# Minibinder design against a putative phosphatase

The target is a putative phosphatase, possibly one domain of a larger protein. Its binding site spans helices and loops, where nonpolar patches lie beside charged side chains.

Target sequence: MYERYDGLIFDMDGTILDTEPTHRKAWRETLAGYGMQFDEQAMVALNGSPTWRIAQAIIELNRADLDPHRLAQEKTQAVRAMLLDTVRPLPLIEVVKSWHGRRPMAVGTGSESDIAEALLNHLGLRQYFSAVVAADHVKNHKPAPDTFLLCAELMGVAPQKCVVFEDADFGLEAARAAGMDGVDVRLL

Starting 66-residue minibinder: GKEFRFEGKLYNIDDLSEDDRTSIYYQMMGDLKLDAALIKISGDPEFYKKRYERDLADFEAFLDAL

Folding the sequences together gives this model.
């Protein structure tokens, strides 16, 4: 199926791990501390965006006087408290397992590196990946190509020989910007 | 022209490194996507339509300056 590629790059959230329920719960709990309701439409409409962009939308929808970066940090800390009990692999993990030992593979995620490493280690999945590139490893986030270009670099694979598996429009745009083929996992 | 506005500040493209130009490009794209999302989901879509138009004009000026 993907034999023509020399390297496989996987988004984490919504692609190999089912993290959406954890993110929804973390938003709900964080916003409750400010007496604010979580409008799930902000998370849906900005799928693939950095957490602070979603925070910015929530702040604007609530006309709140809050720092979106601080709100995003608080939400991220709530996620950290929940992760290991709530997150499960998605079916695409079978592609990861089938290619293990045959091609270098990497994770390229908009999540923070401590979250990504903790989840992958907890679920026994870290061993499949040569590299984990997270939000804190790059200057520009998706739809910028930085995350996926660093994945390719760390795998030692030319970008045009990589394929990216993604569940978000921003991630697919990032793959295109990196000169890589993108697989929209929502269509599988 | 060589000038454009970004987040309320005036810039000259010639004062920016290639890395800064790339960073601004993706931040402007993020601003436009935020505006578009808020048009769709807010209770005040006309406010965000005006902001989108302003941010788009700034983005077009940036692209013309490159």
């Amino acid at each position: 199926m993907y034999e023509r590629y020399d390297g496989l790059i996987f988004d984490m959230d919504g692609t190999i791990l089912d993290t959406e329920p954890t993110h929804r719960k973390a938003w709900r709990e964080t916003l409750a501390g400010y007496g604010m309701q979580f409008d799930e439409q902000a998370m849906v409409a900005l799928n693939g965006s950095p957490t602070w962009r979603i925070a910015q939308a929530i702040i604007e929808l609530n006309r709140a006087d809050l720092d979106p970066h601080r709100l995003a940090q608080e939400k991220t800390q709530a996620v950290r408290a929940m992760l290991l009990d709530t997150v499960r692999p998605l079916p695409l993990i079978e592609v990861v397992k089938s290619w293990h030992g045959r091609r270098p593979m990497a994770v390229g995620t908009g999540s923070e590196s401590d979250i990504a490493e903790a989840l992958l280690n907890h679920l026994g999945l870290r061993q499949y990946f040569s590299a984990v590139v997270a939000a804190d490893h790059v200057k520009n986030h998706k739809p910028a190509p930085d995350t996926f270009l660093l994945c390719a670099e760390l795998m030692g694979v030319a970008p045009q020989k990589c394929v990216v598996f993604e569940d978000a429009d921003f991630g697919l745009e990032a793959a295109r910007a990196a000169g890589m083929d993108g697989v929209d996992v929502r269509l599988l | 022209g060589k000038e454009f506005r970004f987040e309320g500040k005036l810039y000259n493209i010639d004062d920016l490194s290639e890395d800064d130009r790339t960073s601004i490009y993706y931040q402007m794209m993020g601003d436009l996507k935020l505006d578009a999302a808020l048009i769709k989901i807010s209770g005040d879509p006309e406010f965000y339509k005006k902001r989108y138009e302003r941010d788009l004009a700034d983005f077009e000026a940036f692209l013309d300056a490159l």

The binder's first helix runs from the target's Pro143–Pro145 patch, past target Arg53, to target Leu61. Its second helix reaches target Glu60. All structures and binding effects here come from computation rather than measurement. Each trial edits the current lead, initially the starting design.

## Trial 1: L34F/S42V

The L34F/S42V variant is predicted to bind far less strongly than the current lead. In helix 1, Leu34 rests against target Gln56 and Ala57. The larger Phe34 leaves target Gln56 and reaches target Leu46, Ser49, Arg53 and Ile54, while binder Gln27, Ala37 and Leu38 lose contacts, suggesting a displaced helix. Loop position 42 still only grazes target Leu61.

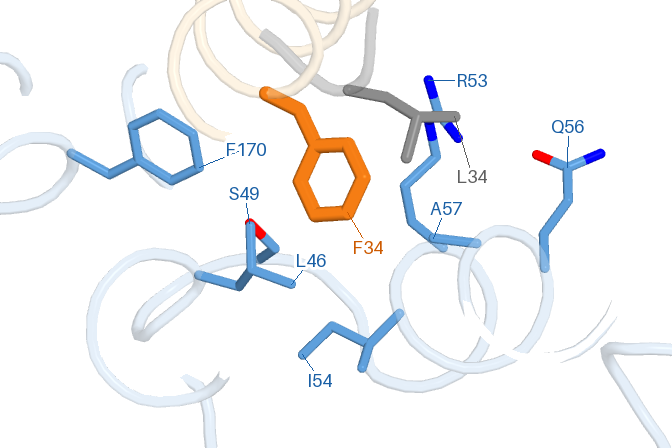
L34F, with the old side chain gray, the new one orange and target residues, including Leu46, Arg53 and Ala57, blue. Each close-up shows one of several predicted models, with close polar atoms joined by dashes; the text follows the consensus of the predictions, so the two can differ.

## Trial 2: L34F/A37M/Y48L

Modelled binding by L34F/A37M/Y48L falls far behind that of the current lead. Phe34 again leaves target Gln56, and position 37 trades target Leu46 for Ala45. In helix 2, Leu48 lacks the hydroxyl that lets Tyr48 hydrogen-bond to target Glu60. Any of these changes could contribute.

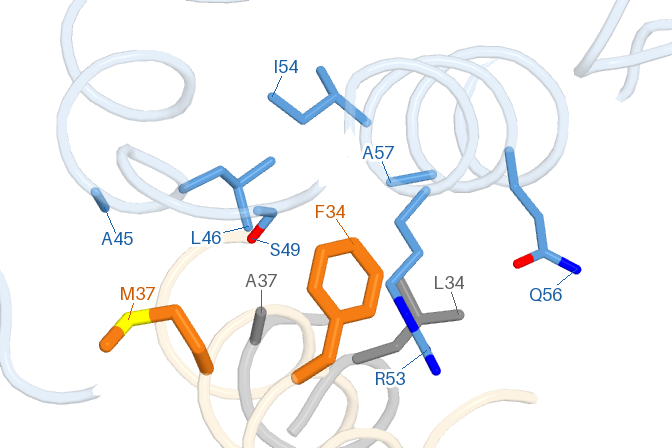
L34F/A37M with target Ala45, Leu46 and Gln56.

## Trial 3: Q27E/I41V/G43D

Q27E/I41V/G43D is a stronger predicted binder than the current lead and replaces it. Glu27 keeps glutamine's backbone hydrogen bond with target Arg53 and adds a salt bridge. Asp43 pairs with target Arg63, where the loop glycine had no stable contact. The smaller Val41 keeps target Gln41 and Leu61 but releases Ala42. Charge pairing plausibly explains the gain, though no edit is isolated.

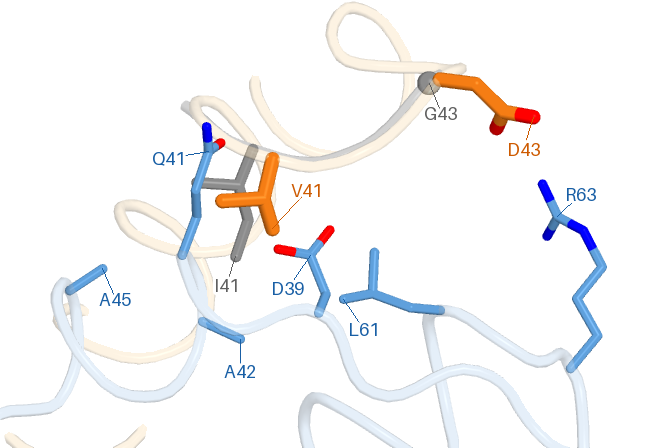
I41V/G43D with target Gln41, Leu61 and Arg63.

## Trial 4: Y26F/E27R/G30D

With Y26F/E27R/G30D, predicted association deteriorates sharply. Arg27 loses both bonds to target Arg53 and probably repels it. Phe26 keeps tyrosine's contacts except target Pro143, while Asp30, like the glycine before it, only brushes the target.

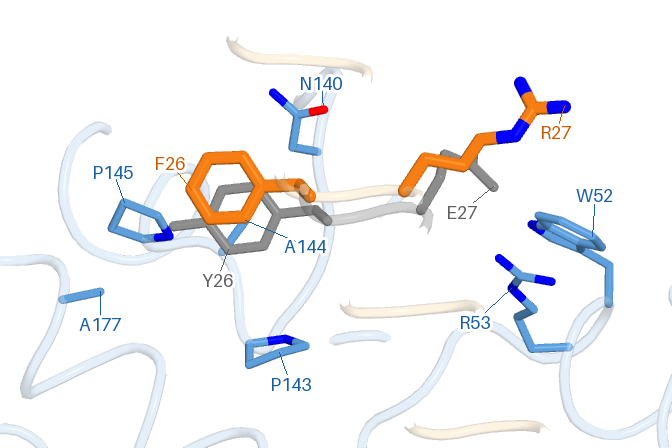
Y26F/E27R with target Arg53, Pro143 and Pro145.

## Trial 5: E27V/Y48V

In the model, E27V/Y48V seems to bind much less strongly than the current lead. Valine cannot reproduce Glu27's salt bridge to target Arg53, or offer Tyr48's hydroxyl to target Glu60, which the lead only grazes with that residue. The variant cannot be placed reliably, so its contacts are unknown.

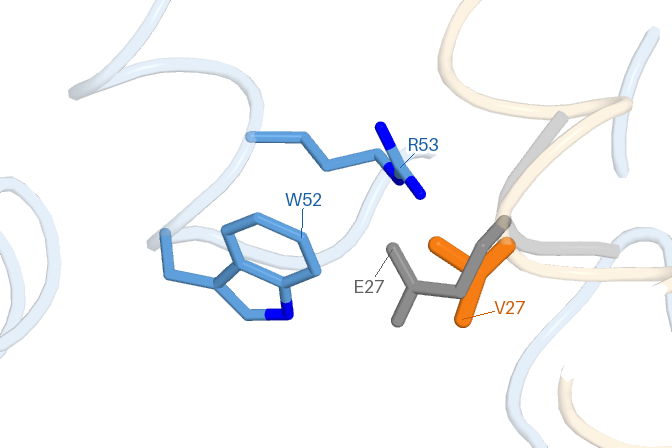
E27V with target Trp52 and Arg53.

## Trial 6: L34V/S42I/D44E

Computed binding by L34V/S42I/D44E trails the current lead's by a wide margin. The shorter Val34 meets target Leu46 instead of Gln56 and Ala57. Ile42 settles against target Leu61, which serine only skimmed, but binder Val41 loses that contact, so packing seems merely redistributed. Loop position 44 stays unengaged.

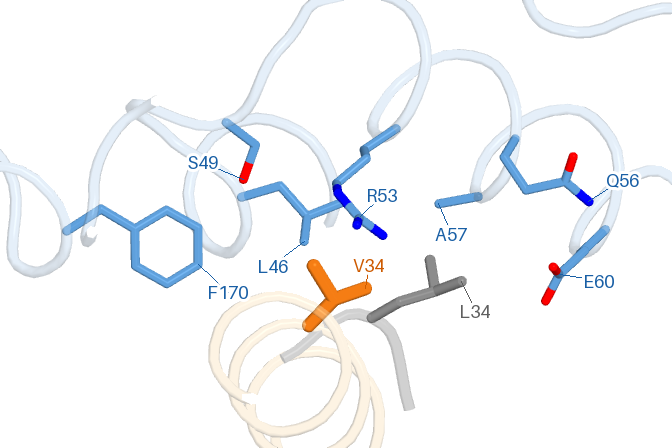
L34V with target Leu46, Gln56 and Ala57.

## Trial 7: K33L/Y48M

K33L/Y48M is expected to be a much weaker binder than the current lead. Leu33 keeps lysine's contact with target Phe170 but exchanges target Leu46 for Pro143, and Met48 has no stable partner. Binder Glu27 also loses its salt bridge, suggesting a disturbance that spreads along helix 1.

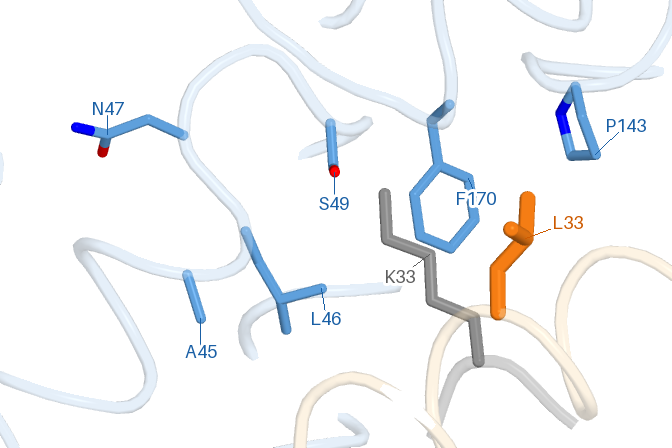
K33L with target Leu46, Pro143 and Phe170.

## Trial 8: D19Q/Y48W

With D19Q/Y48W, modelled association worsens greatly. Position 19 loses its negative charge but still skims target Lys139, while Trp48 lies more fully against target Glu60 than tyrosine does. These contacts do not explain the drop.

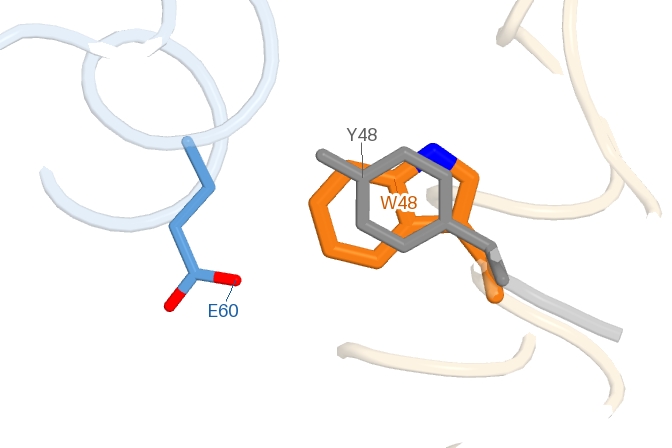
Y48W with target Glu60.

## Trial 9: L38G/R51A

The L38G/R51A variant is predicted to bind far more weakly than the current lead. It removes Leu38's packing against target Ala57, Glu60 and Leu61, and Arg51's salt bridge to target Glu60. Glycine may also loosen helix 1. No dependable bound arrangement emerges.

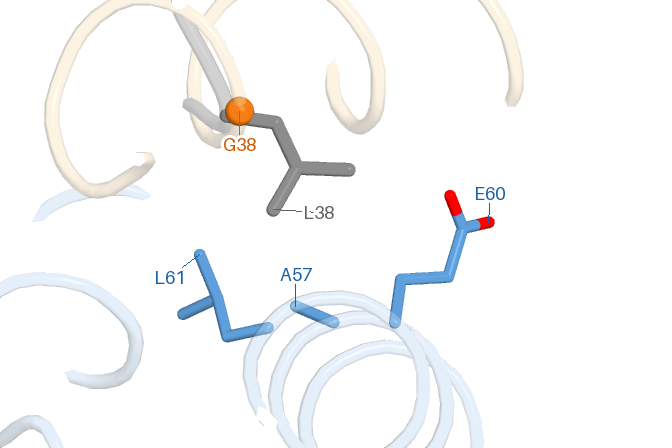
L38G, overlaid on the earlier design's pose, with target Ala57, Glu60 and Leu61.

## Trial 10: D31N/K33W/R51N

Predicted binding by D31N/K33W/R51N trails that of the current lead. Neutral Asn31 reduces a salt bridge with target Arg53 to a hydrogen bond, and Asn51 gives up the bridge to target Glu60. Trp33 keeps target Phe170 but swaps Leu46 for Asp169. The lost charge pairs are a plausible cause.

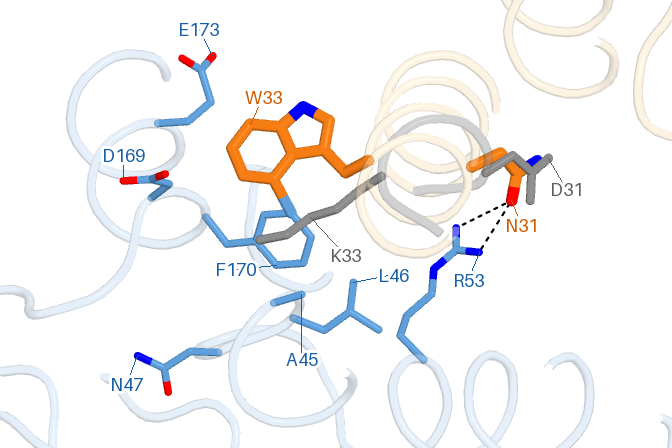
D31N/K33W with target Arg53, Asp169 and Phe170.

## Trial 11: E27Q/D43H/Y48R

E27Q/D43H/Y48R is computed to be a far weaker binder than the current lead. It removes the acids paired with target Arg53 and Arg63. Arg48 could in principle attract target Glu60, which Tyr48 grazes, but the variant's placement is too uncertain to assign contacts.

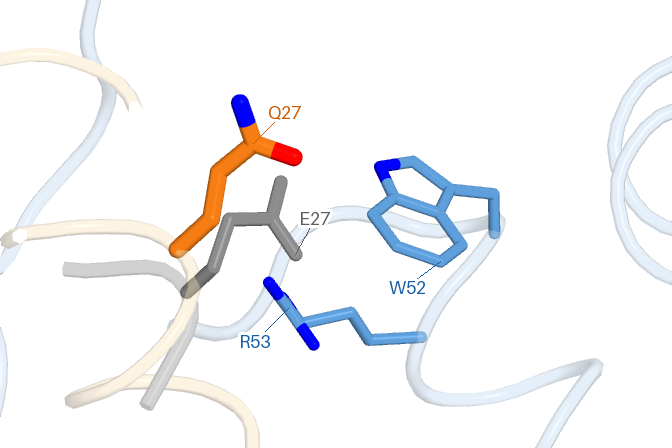
E27Q with target Trp52 and Arg53.

## Trial 12: L38F/Y48K

With L38F/Y48K, predicted association falls steeply. Phenylalanine may be too bulky for Leu38's place against target Ala57, Glu60 and Leu61, while flexible lysine replaces the ring near target Glu60. No reliable complex is available to test this reading.

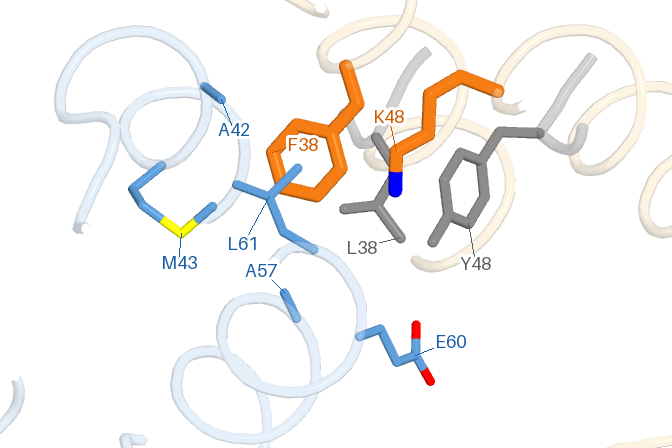
L38F/Y48K with target Ala57, Glu60 and Leu61.

## Trial 13: L34Y/A37I/K40T

Modelling suggests that L34Y/A37I/K40T binds much less strongly than the current lead. It enlarges Leu34, which faces target Gln56 and Ala57, and Ala37, which faces target Leu46; Lys40 has no stable contact to lose. Crowding is plausible, although the new contacts cannot be determined.

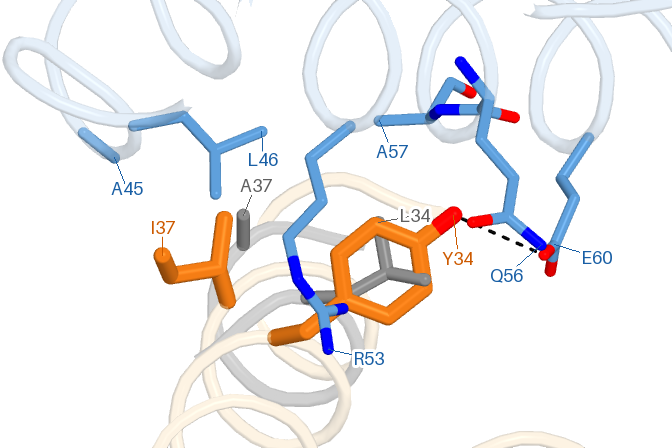
L34Y/A37I with target Leu46, Gln56 and Ala57.

## Trial 14: S23E/Y26D

Computed binding by S23E/Y26D falls short of the current lead's. Ser23 hydrogen-bonds to target Lys139, and Tyr26 covers target Asn140, Pro143, Ala144 and Pro145. Neither new acid engages the target steadily. A ring probably suits this largely nonpolar patch better than a short carboxylate.

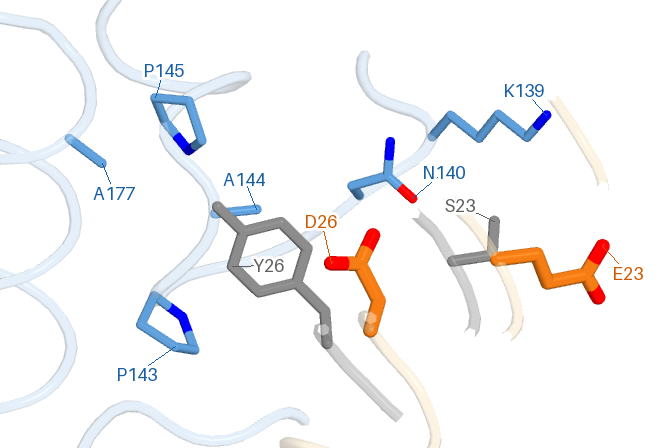
S23E/Y26D with target Lys139, Pro143 and Pro145.

## Trial 15: M28S/K40E

M28S/K40E is predicted to be a stronger binder than the current lead, and both edits carry forward. Neither original helix 1 residue has a stable target contact. Ser28 has none either, and Glu40 only brushes target Ala45, so their direct contacts leave the gain unexplained.

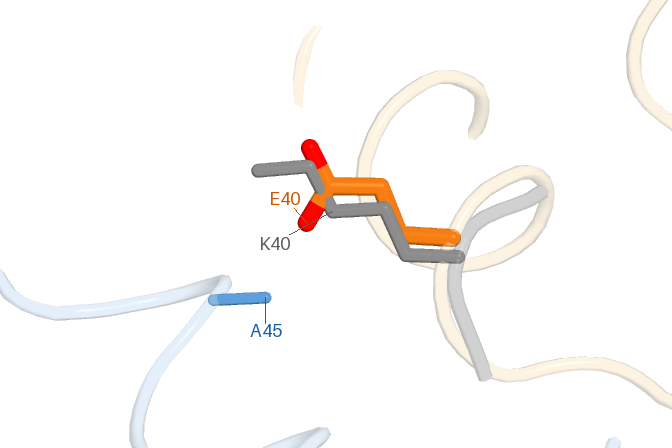
K40E with target Ala45.

## Trial 16: D31E/L34I

With D31E/L34I, modelled association deteriorates severely. The longer Glu31 preserves the salt bridge to target Arg53, but Ile34 shifts from target Gln56 and Ala57 to Leu46 and Arg53. Binder Lys33 loses target Leu46 and its hydrogen bond to target Asn47's backbone, and binder Ala37 loses target Ala45. Isoleucine's branching near the backbone may reseat the helix.

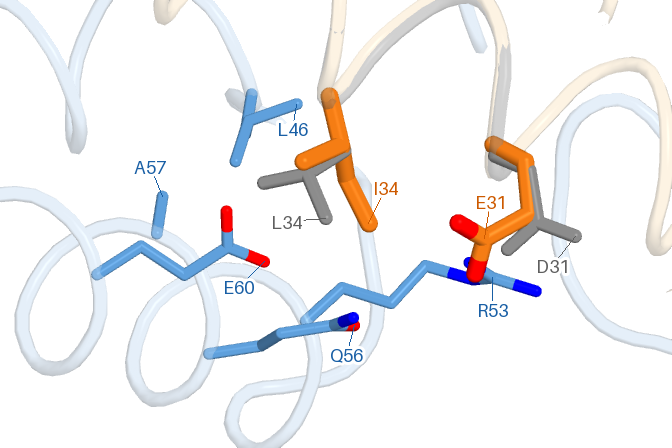
D31E/L34I with target Leu46, Arg53 and Ala57.

## Trial 17: E27Q/V41F

The E27Q/V41F variant is expected to bind less strongly than the current lead. Neutral Gln27 loses the salt bridge and backbone hydrogen bond with target Arg53. Phe41 adds target Ala42 and Ala45 to valine's contacts, but the extra packing apparently does not compensate.

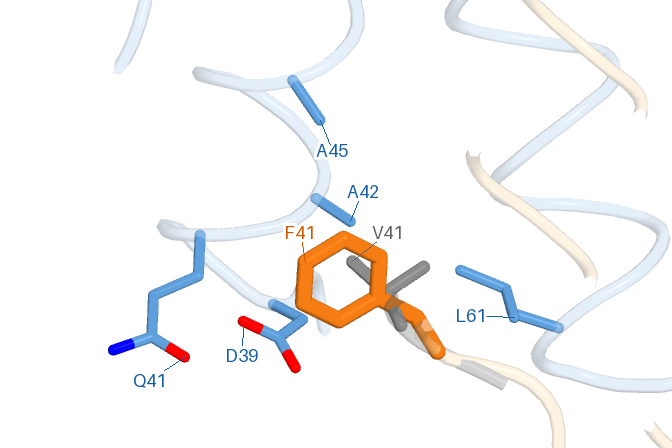
V41F with target Gln41, Ala42, Ala45 and Leu61.

## Final design: Q27E/M28S/K40E/I41V/G43D

The best design combines trials 3 and 15. It has a confidently modelled interface and is predicted to bind far better than the start.

Final sequence: GKEFRFEGKLYNIDDLSEDDRTSIYYESMGDLKLDAALIEVSDDPEFYKKRYERDLADFEAFLDAL

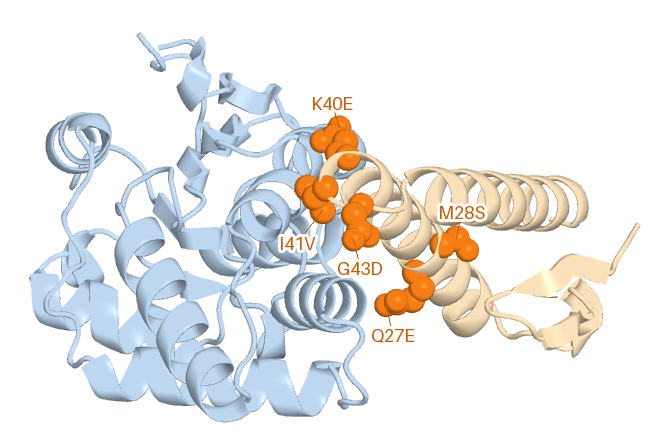
The final complex, with the target pale blue, the binder pale orange and side chains changed from the start as orange spheres.

## What this target wants from a binder

The predictions favor complementary charges: binder Glu27 and Asp31 around target Arg53, and binder Arg51 opposite target Glu60, supported by Tyr48's hydrogen bond. Binder Ser28, Glu40 and Asp43 accompany gains, but their individual roles are unresolved, and Asp43's salt bridge is not among the final contacts.

For packing, they favor a ring at binder position 26 over target Pro143–Pro145, a long Lys33 against target Leu46 and Phe170, leucines at 34 and 38 around target Ala57, and compact Ala37 and Val41.

Because edits always come in groups, rules for single positions remain inferences. The predictions argue against neutralizing or reversing the paired charges, replacing binder Leu34, Leu38 or Tyr48 even with similar residues, and adding bulk simply to gain contacts.